Antibody Fv variants against a Brucellaceae DUF982 domain-containing protein

Target sequence: MQRYRFDQKTIVVQAIVEMIKRGVPASEMDIYLSRMGPVDLDMLQQCMDEVYAYIAQEEEREQELYQDRAVA

Starting Fv: VH: EVQLVQSGAEVKKPGSSVKVSCKASGGTKRLQDISWVRQAPGQGLEWMGGILPFFGIINYAQKFQGRVTITADESTSTAYMELSSLRSEDTAVYYCARLEFLSPYPFDSWGQGTLVTVSS VL: NFMLTQPHSVSESPGKTVTISCTRSSGSIGDGLVYWYQQRPGSAPTTVIYRDNKRPSGVPDRFSGSIDSSSNSASLTISGLKTEDEADYYCQSYDDSTSSWVFGGGTKLTVL

The two are predicted to dock like this:
Amino acid sequence: MQRYRFDQKTIVVQAIVEMIKRGVPASEMDIYLSRMGPVDLDMLQQCMDEVYAYIAQEEEREQELYQDRAVA
Amino acid sequence: EVQLVQSGAEVKKPGSSVKVSCKASGGTKRLQDISWVRQAPGQGLEWMGGILPFFGIINYAQKFQGRVTITADESTSTAYMELSSLRSEDTAVYYCARLEFLSPYPFDSWGQGTLVTVSS
Amino acid sequence: NFMLTQPHSVSESPGKTVTISCTRSSGSIGDGLVYWYQQRPGSAPTTVIYRDNKRPSGVPDRFSGSIDSSSNSASLTISGLKTEDEADYYCQSYDDSTSSWVFGGGTKLTVL
């Protein structure tokens, strides 16, 4: 029963995002996706790296906005 | 505090195209993830598509595939939605919105809406 | 894509409680987080519930969200109804298989 294919960047990025929102640890994401369909593990790792880099940038930007307002 | 400011209302003829802009302003210098949502008079919200510039990803709702083009210009923090082959049923308010995607903080930011009227 | 079905309208008296349902047509309601938006006439929507049951800052605690796996639905519950709660309400969820956001049809809440 094949419901998903995790070999397209768009699908993998969105699946990682949903798992993050639900509190799934990064170390368990390959297991969760493998139960839903075939997984390209190299693509999964690349997309995880990009998603966590994005989150780090968002947190840094939020911190800069608060600092600018506090100084003013 | 990020604000989304959209281009002004437009009146279009059937068969033409419209391009609506959505500029992010405020304390941020980077364009965020942007979705486009429309609402016909007296009707509900309908997601049209969205762009994730950081990832280089563009998604379109199946209904609009082939008629909608979504783009972004990072240098001006502006997203665009172009809808082609306009018909009278495309008359609607078009919103850009930053729907929650990855932010660790819940927020939403909707543009003020752009009325597009398609009439002969 | 799946569909999210809401009642077209609901009404109730001030001080009472109303529940607005959001039923997913295919797949499980638990496959995607559910969001709820309030839209007053002439205004853009605003979030009242995110990630199934969480409230943004500034949203009164009389707004609550829940998920019912057995009926494959989400619910928005508003207790202690006020006339200012009169608005349209939309549920929303994400469809992983098509990388698409899906909105419910909307519910007009009238406070009599």
């Amino acid at each position: 029963m094949q419901r998903y294919r995790f070999d397209q960047k768009t699908i993998v990025v969105q699946a990682i995002v949903e798992m993050i929102k639900r509190g799934v640890p990064a170390s368990e994401m390959d297991i969760y996706l493998s139960r839903m369909g075939p997984v390209d593990l190299d693509m999964l790792q690349q997309c995880m790296d990009e998603v966590y880099a994005y989150i780090a940038q968002e947190e840094e930007r939020e911190q800069e906005l608060y600092q600018d307002r506090a100084v003013a | 505090e990020v604000q989304l400011v959209q281009s002004g209302a437009e009146v279009k003829k059937p068969g033409s195209s419209v391009k609506v802009s959505c500029k992010a302003s405020g304390g941020t210098k980077r364009l965020q993830d942007i979705s486009w949502v429309r609402q016909a008079p007296g009707q509900g919200l309908e997601w049209m598509g969205g762009i994730l510039p950081f990832f280089g990803i563009i998604n379109y709702a199946q209904k609009f595939q082939g008629r909608v083009t979504i783009t972004a210009d990072e240098s001006t923090s502006t997203a665009y939605m172009e809808l082609s082959s306009l018909r009278s049923e495309d008359t609607a308010v078009y919103y850009c919105a930053r729907l929650e995607f990855l932010s660790p903080y819940p927020f939403d930011s909707w543009g003020q809406g752009t009325l597009v009227t398609v009439s002969s | 894509n799946f569909m999210l079905t809401q009642p077209h309208s609901v009404s109730e008296s001030p001080g009472k409680t109303v529940t607005i349902s959001c039923t997913r047509s295919s797949g499980s309601i638990g496959d995607g987080l559910v969001y709820w938006y309030q839209q007053r006439p002439g205004s853009a929507p605003t979030t009242v519930i995110y990630r199934d049951n969480k409230r943004p800052s500034g949203v009164p605690d009389r707004f609550s969200g829940s998920i019912d796996s057995s009926s494959n639905s989400a619910s928005l519950t508003i207790s202690g109804l006020k006339t200012e709660d009169e608005a349209d309400y939309y549920c929303q969820s994400y469809d992983d298989s098509t990388s698409s956001w899906v909105f419910g049809g909307g519910t007009k809440l009238t406070v009599l």

The site was largely helical. In the starting model, heavy-chain phenylalanines and a leucine covered a hydrophobic patch around target Val13, Val17, Val51, Tyr54 and Ile55. Basic Lys21 and Arg22 lay toward the light chain, and acidic Glu58 and Glu62 toward the heavy chain. Every structure and binding outcome here came from computation, not experiment.

H: and L: mark the antibody's heavy and light chains, each numbered sequentially, and target residues have no prefix. Each candidate was built on and compared with the reference, the best design at that point.

1. Changing H:glutamine 32 to leucine and L:glycine 32 to alanine was predicted to diminish binding sharply. H:Gln32 in CDR-H1 had hydrogen-bonded to Glu58, while L:Gly32 in CDR-L1 had only grazed Arg22. The candidate could not be placed reliably on the target. Leucine cannot make that side-chain hydrogen bond, a plausible cost, but the changes were not separated. The start remained the reference.

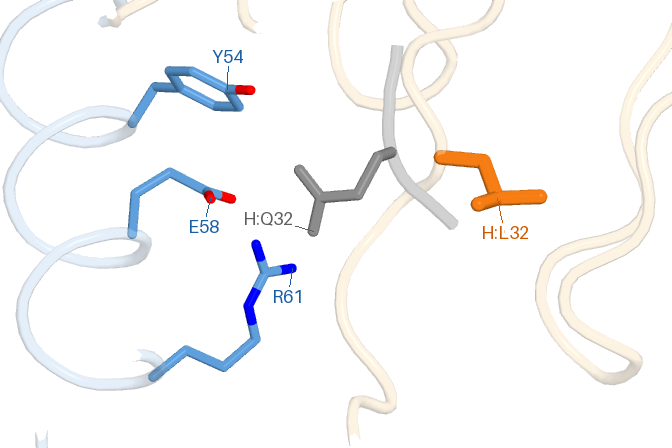
H:glutamine 32 (gray) to leucine (orange), overlaid on the reference pose, with target Tyr54, Glu58 and Arg61 in blue. Here and below, any dashes link polar atoms that lie close in one sampled model; some don't hold up in repeat predictions, and the text doesn't count them.

2. With H:glutamate 100 changed to glutamine, the candidate underperformed badly in silico and was dropped. This CDR-H3 glutamate had made only marginal contact with Lys21, yet no dependable pose survived its replacement. Glutamine keeps the shape and removes the charge, so electrostatics may have mattered, though the contact alone did not explain so large a loss.

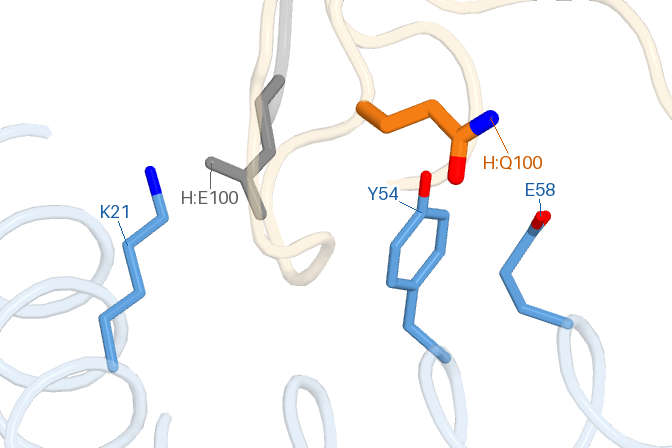
H:glutamate 100 to glutamine, overlaid on the reference pose near Lys21, Tyr54 and Glu58.

3. Pairing H:arginine 30 to serine with H:leucine 52 to glycine greatly diminished predicted binding, and neither was kept. H:Arg30 had formed a salt bridge with Glu58 while lying near the like-charged Arg61, and H:Leu52 in CDR-H2 had brushed Gln14. The new pose was uncertain. Losing the bridge, loosening the loop with glycine, or both could have been responsible.

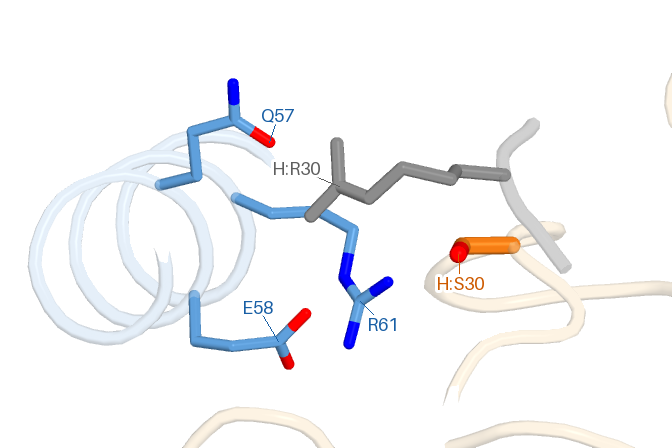
H:arginine 30 to serine, overlaid on the reference pose near Gln57, Glu58 and Arg61.

4. A candidate combining H:proline 104 to serine and L:leucine 33 to glutamine underperformed by a wide margin in silico. The proline had scarcely reached Glu59, whereas the leucine had rested against Lys21 and Arg22, whose long carbon stems suit a nonpolar neighbour. Without a trustworthy pose, lost packing could not be distinguished from added CDR-H3 flexibility. The reference stood.

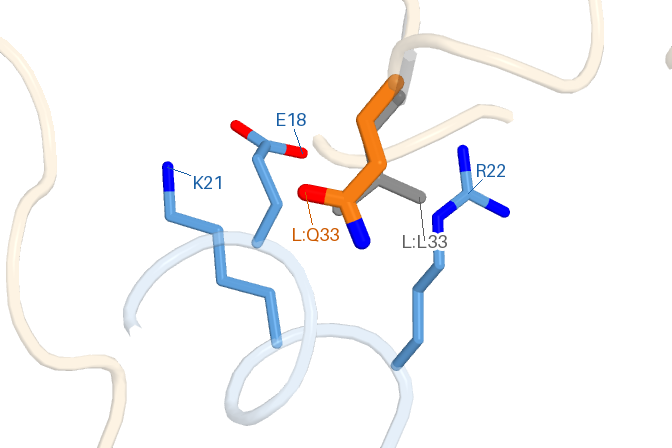
L:leucine 33 to glutamine, overlaid on the reference pose near Glu18, Lys21 and Arg22.

5. The change of H:glutamate 100 to serine was predicted to diminish binding severely and was discarded. The glancing contact with Lys21 gave way to an unresolved pose. Neutral residues of different sizes had now fared alike, suggesting that this reference depended on negative charge in the loop.

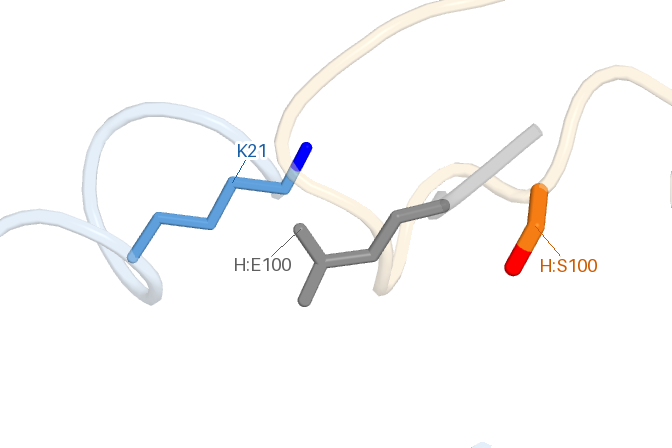
H:glutamate 100 to serine, beside Lys21.

6. Changing L:serine 99 to asparagine gave a candidate that underperformed in silico and was set aside. Both side chains sat in CDR-L3 at the fringe of Thr10, Ile11 and Gln14, so the contacts did not explain the decline.

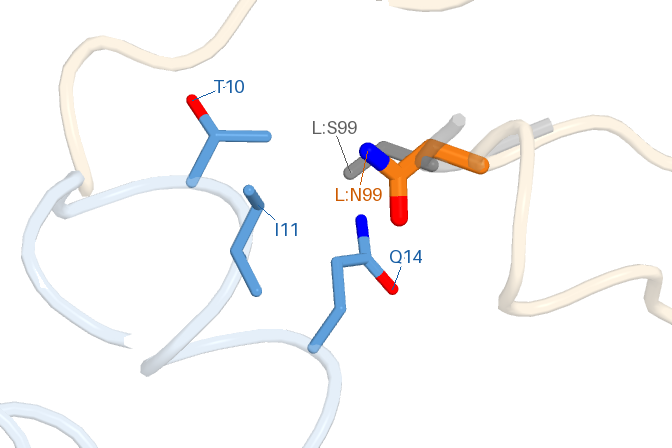
L:serine 99 to asparagine, beside Thr10, Ile11 and Gln14.

7. Together, H:isoleucine 57 to glutamate and L:glycine 30 to tyrosine were predicted to diminish binding steeply. The isoleucine had lain against Lys9, Thr10 and Val13, and the glycine had made a backbone hydrogen bond with Arg22. No credible pose emerged. A charge beside Val13 or a bulky ring in CDR-L1 might each have been disruptive, and neither change was retained.

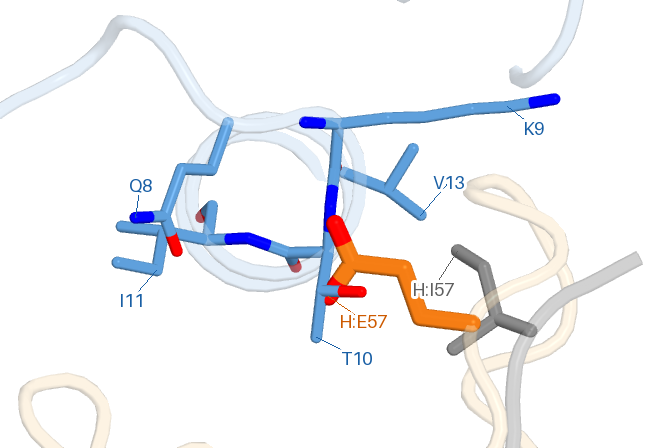
H:isoleucine 57 to glutamate, overlaid on the reference pose near Lys9, Thr10 and Val13.

8. Changing H:proline 106 to tyrosine and L:glycine 32 to alanine was predicted to boost binding. The proline had lacked a steady contact, but H:Tyr106 packed against Glu62 and Tyr66, and L:Ala32 settled onto Arg22. The pose shifted: H:Thr28 met Glu62, H:Gln32 hydrogen-bonded to it, and H:Arg30 packed against Glu58. In exchange, H:Phe55 lost Glu50 and its backbone hydrogen bond with Lys9, and H:Ile57 left Thr10. The added packing probably outweighed those losses, though neither change was tested alone. This candidate became the reference.

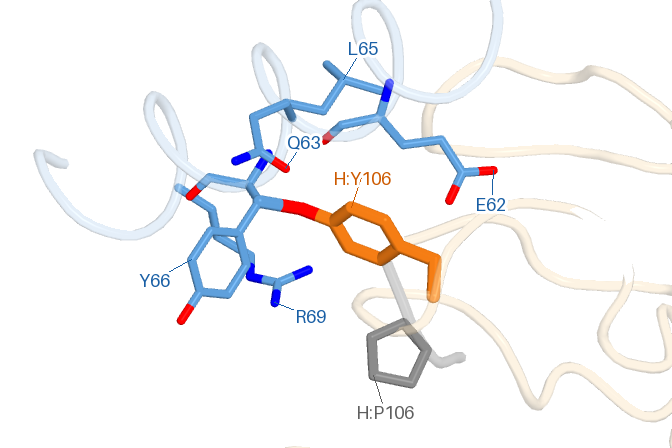
H:proline 106 to tyrosine, with the old binder overlaid on the new pose near Glu62, Leu65 and Tyr66.

9. The combination of H:aspartate 33 to tryptophan and H:tyrosine 106 to isoleucine underperformed heavily in silico and was abandoned. It removed the aspartate's salt bridge with Lys21 and the ring that had met Glu62 and Tyr66, leaving no reliable pose. Either loss, or crowding by tryptophan, could have accounted for the result.

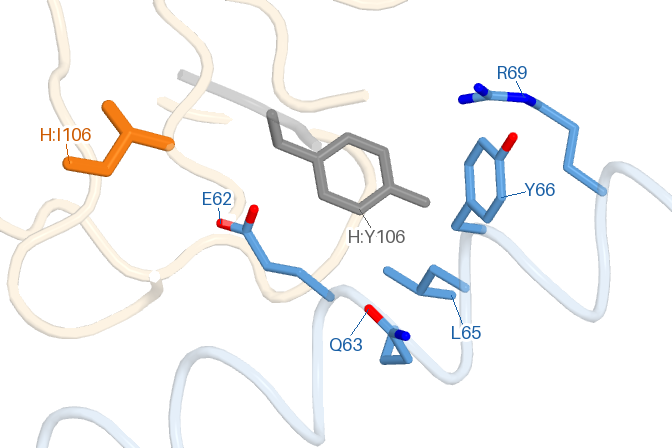
H:tyrosine 106 to isoleucine, overlaid on the reference pose near Glu62, Leu65 and Tyr66.

10. With H:glutamate 100 changed to glutamine and H:proline 104 to aspartate, the candidate outperformed the reference in silico and replaced it. Neither position held a steady target contact before or after. Between them, however, H:Leu102 gained packing against Glu59, and H:Ser103 gained backbone and side-chain hydrogen bonds to it. Contacts of H:Thr28 with Leu65 and H:Leu52 with Tyr54 lapsed, as did the hydrogen bond from H:Gln32 to Glu62. The contrast with candidate 2 suggested that context mattered: aspartate may have restored the loop's charge, or the shifted pose may have made H:Glu100 dispensable.

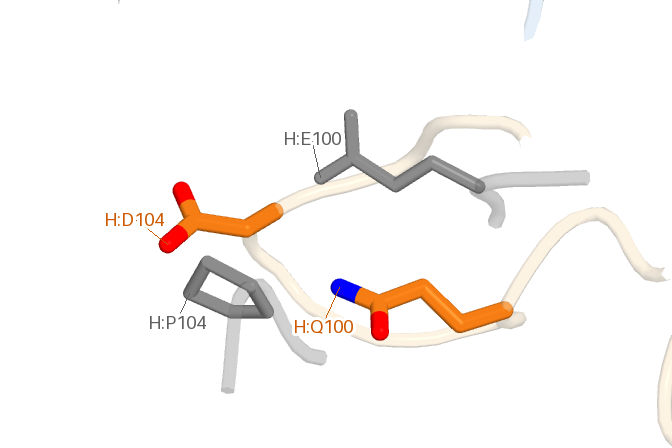
H:proline 104 to aspartate and H:glutamate 100 to glutamine, with no target residue near enough to draw.

11. On its own, H:phenylalanine 101 to isoleucine was predicted to diminish binding drastically. The ring had nestled among Val17, Ile20, Val51, Tyr54 and Ile55, and without it the placement became uncertain. Isoleucine is also hydrophobic, but its smaller, branched shape probably could not span that surface. Phenylalanine stayed.

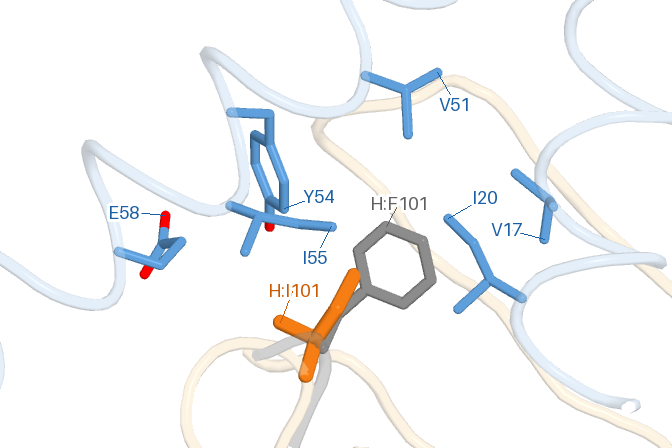
H:phenylalanine 101 to isoleucine, overlaid on the reference pose among Val17, Ile20, Val51, Tyr54 and Ile55.

12. Changing H:serine 103 to threonine left predicted binding about level. Threonine preserved the backbone and side-chain hydrogen bonds to Glu59, and its extra methyl group apparently added little. The reference kept serine.

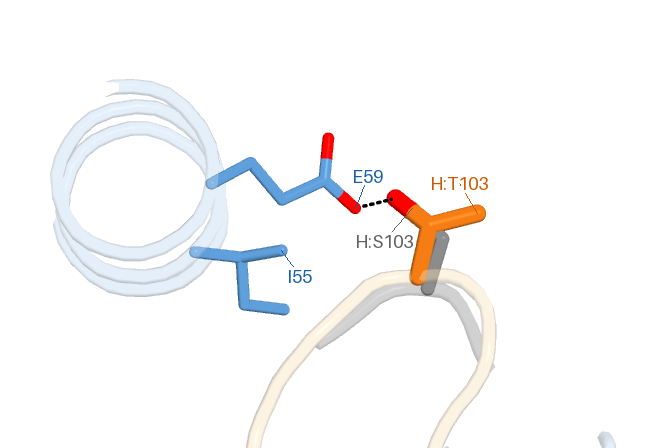
H:serine 103 to threonine, beside Ile55 and Glu59.

13. The candidate changing H:leucine 52 to isoleucine roughly matched the reference in silico and was not adopted. Packing against Val17 faded to light contact with Val17 and Lys21, while H:Ile57 picked up Val13, perhaps an even trade.

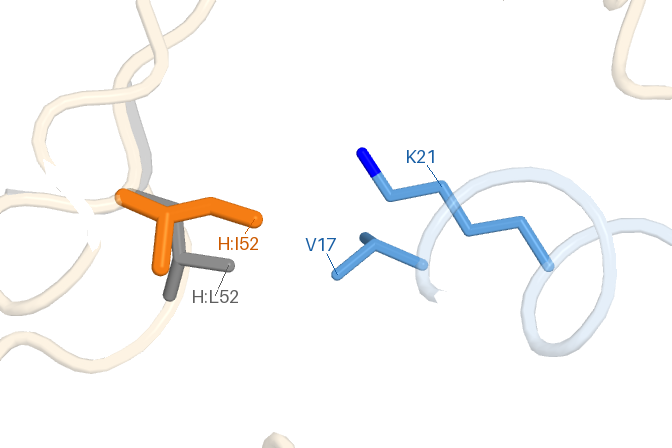
H:leucine 52 to isoleucine, beside Val17 and Lys21.

14. Changing H:tyrosine 105 to valine boosted predicted binding and gave a new reference. Tyrosine had leaned on Lys21, whereas valine only skimmed Ile20. Meanwhile H:Leu99 came against Lys21, and H:Leu52 regained Tyr54. The smaller side chain may have helped by letting other residues seat more closely.

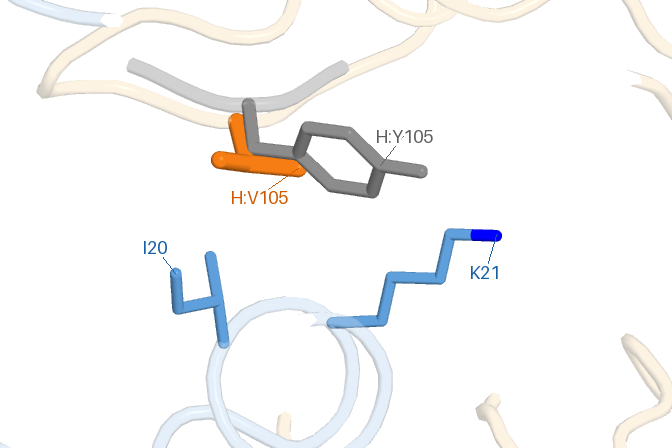
H:tyrosine 105 to valine, beside Ile20 and Lys21.

15. With H:arginine 30 changed to tyrosine, the candidate underperformed in silico and was not kept. Tyrosine still packed against Arg61 and removed the like-charge pairing, but gave up the salt bridge with Glu58. H:Gln32 gained a hydrogen bond to Glu62 and H:Phe101 reached Lys21, while H:Thr28 lost packing with Arg61, as did L:Leu33 and L:Asp96 with Arg22. The bridge seemed worth more than the relief from repulsion.

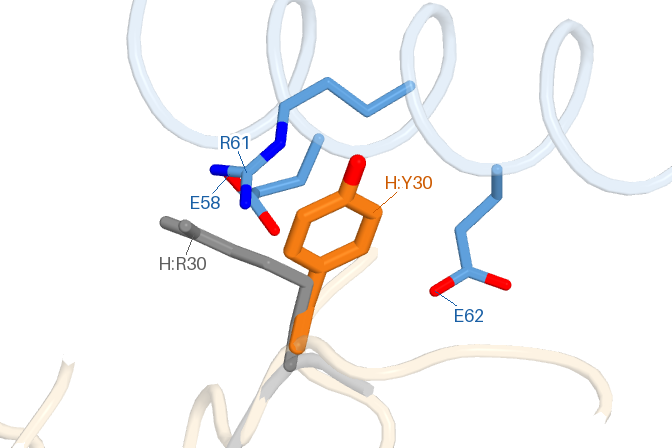
H:arginine 30 to tyrosine, beside Glu58, Arg61 and Glu62.

Candidate 14 was the best overall and far outperformed the start in silico, with a confidently modelled interface. It carried H:Gln100, H:Asp104, H:Val105, H:Tyr106 and L:Ala32.

Final Fv: VH: EVQLVQSGAEVKKPGSSVKVSCKASGGTKRLQDISWVRQAPGQGLEWMGGILPFFGIINYAQKFQGRVTITADESTSTAYMELSSLRSEDTAVYYCARLQFLSDVYFDSWGQGTLVTVSS VL: NFMLTQPHSVSESPGKTVTISCTRSSGSIGDALVYWYQQRPGSAPTTVIYRDNKRPSGVPDRFSGSIDSSSNSASLTISGLKTEDEADYYCQSYDDSTSSWVFGGGTKLTVL

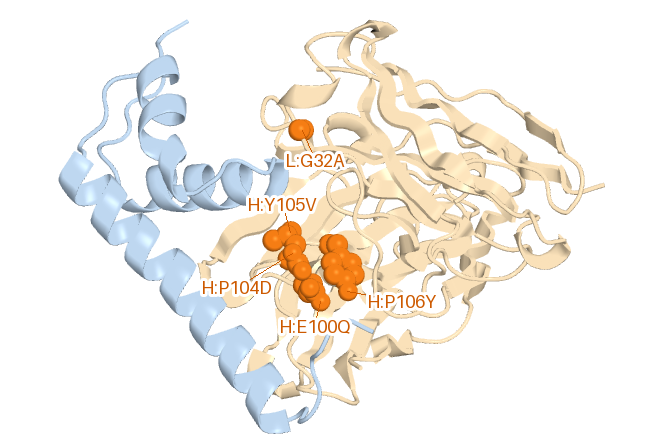
The final complex, with the target pale blue, the binder pale orange and side chains that differ from the start as orange spheres.

For this target, the predictions favored an aromatic core, with H:Phe101 in the hydrophobic patch and H:Phe54, H:Phe55 and H:Leu52 around Tyr54. On the acidic side, they favored positive charges and hydrogen-bond donors: H:Arg30 and H:Gln32 for Glu58, a hydroxyl at H:103 for Glu59, and H:Arg98 for Glu62. On the basic side, H:Asp33 paired with Lys21 and L:Asp96 with Arg22, supported by nonpolar packing from H:Leu99, L:Trp101 and L:Leu33. Nearby, the hydroxyls of L:Tyr94 and L:Ser99 bonded to Glu18. Many of these roles rested on modelled contacts alone.

Single changes argued against replacing the H:Phe101 ring with isoleucine, giving up the H:Arg30 salt bridge or putting asparagine at L:99, and they preferred valine to bulky tyrosine at H:105. Neutralizing H:Glu100 was tolerated only in the shifted pose with H:Asp104 present, so the predictions favored keeping those changes together.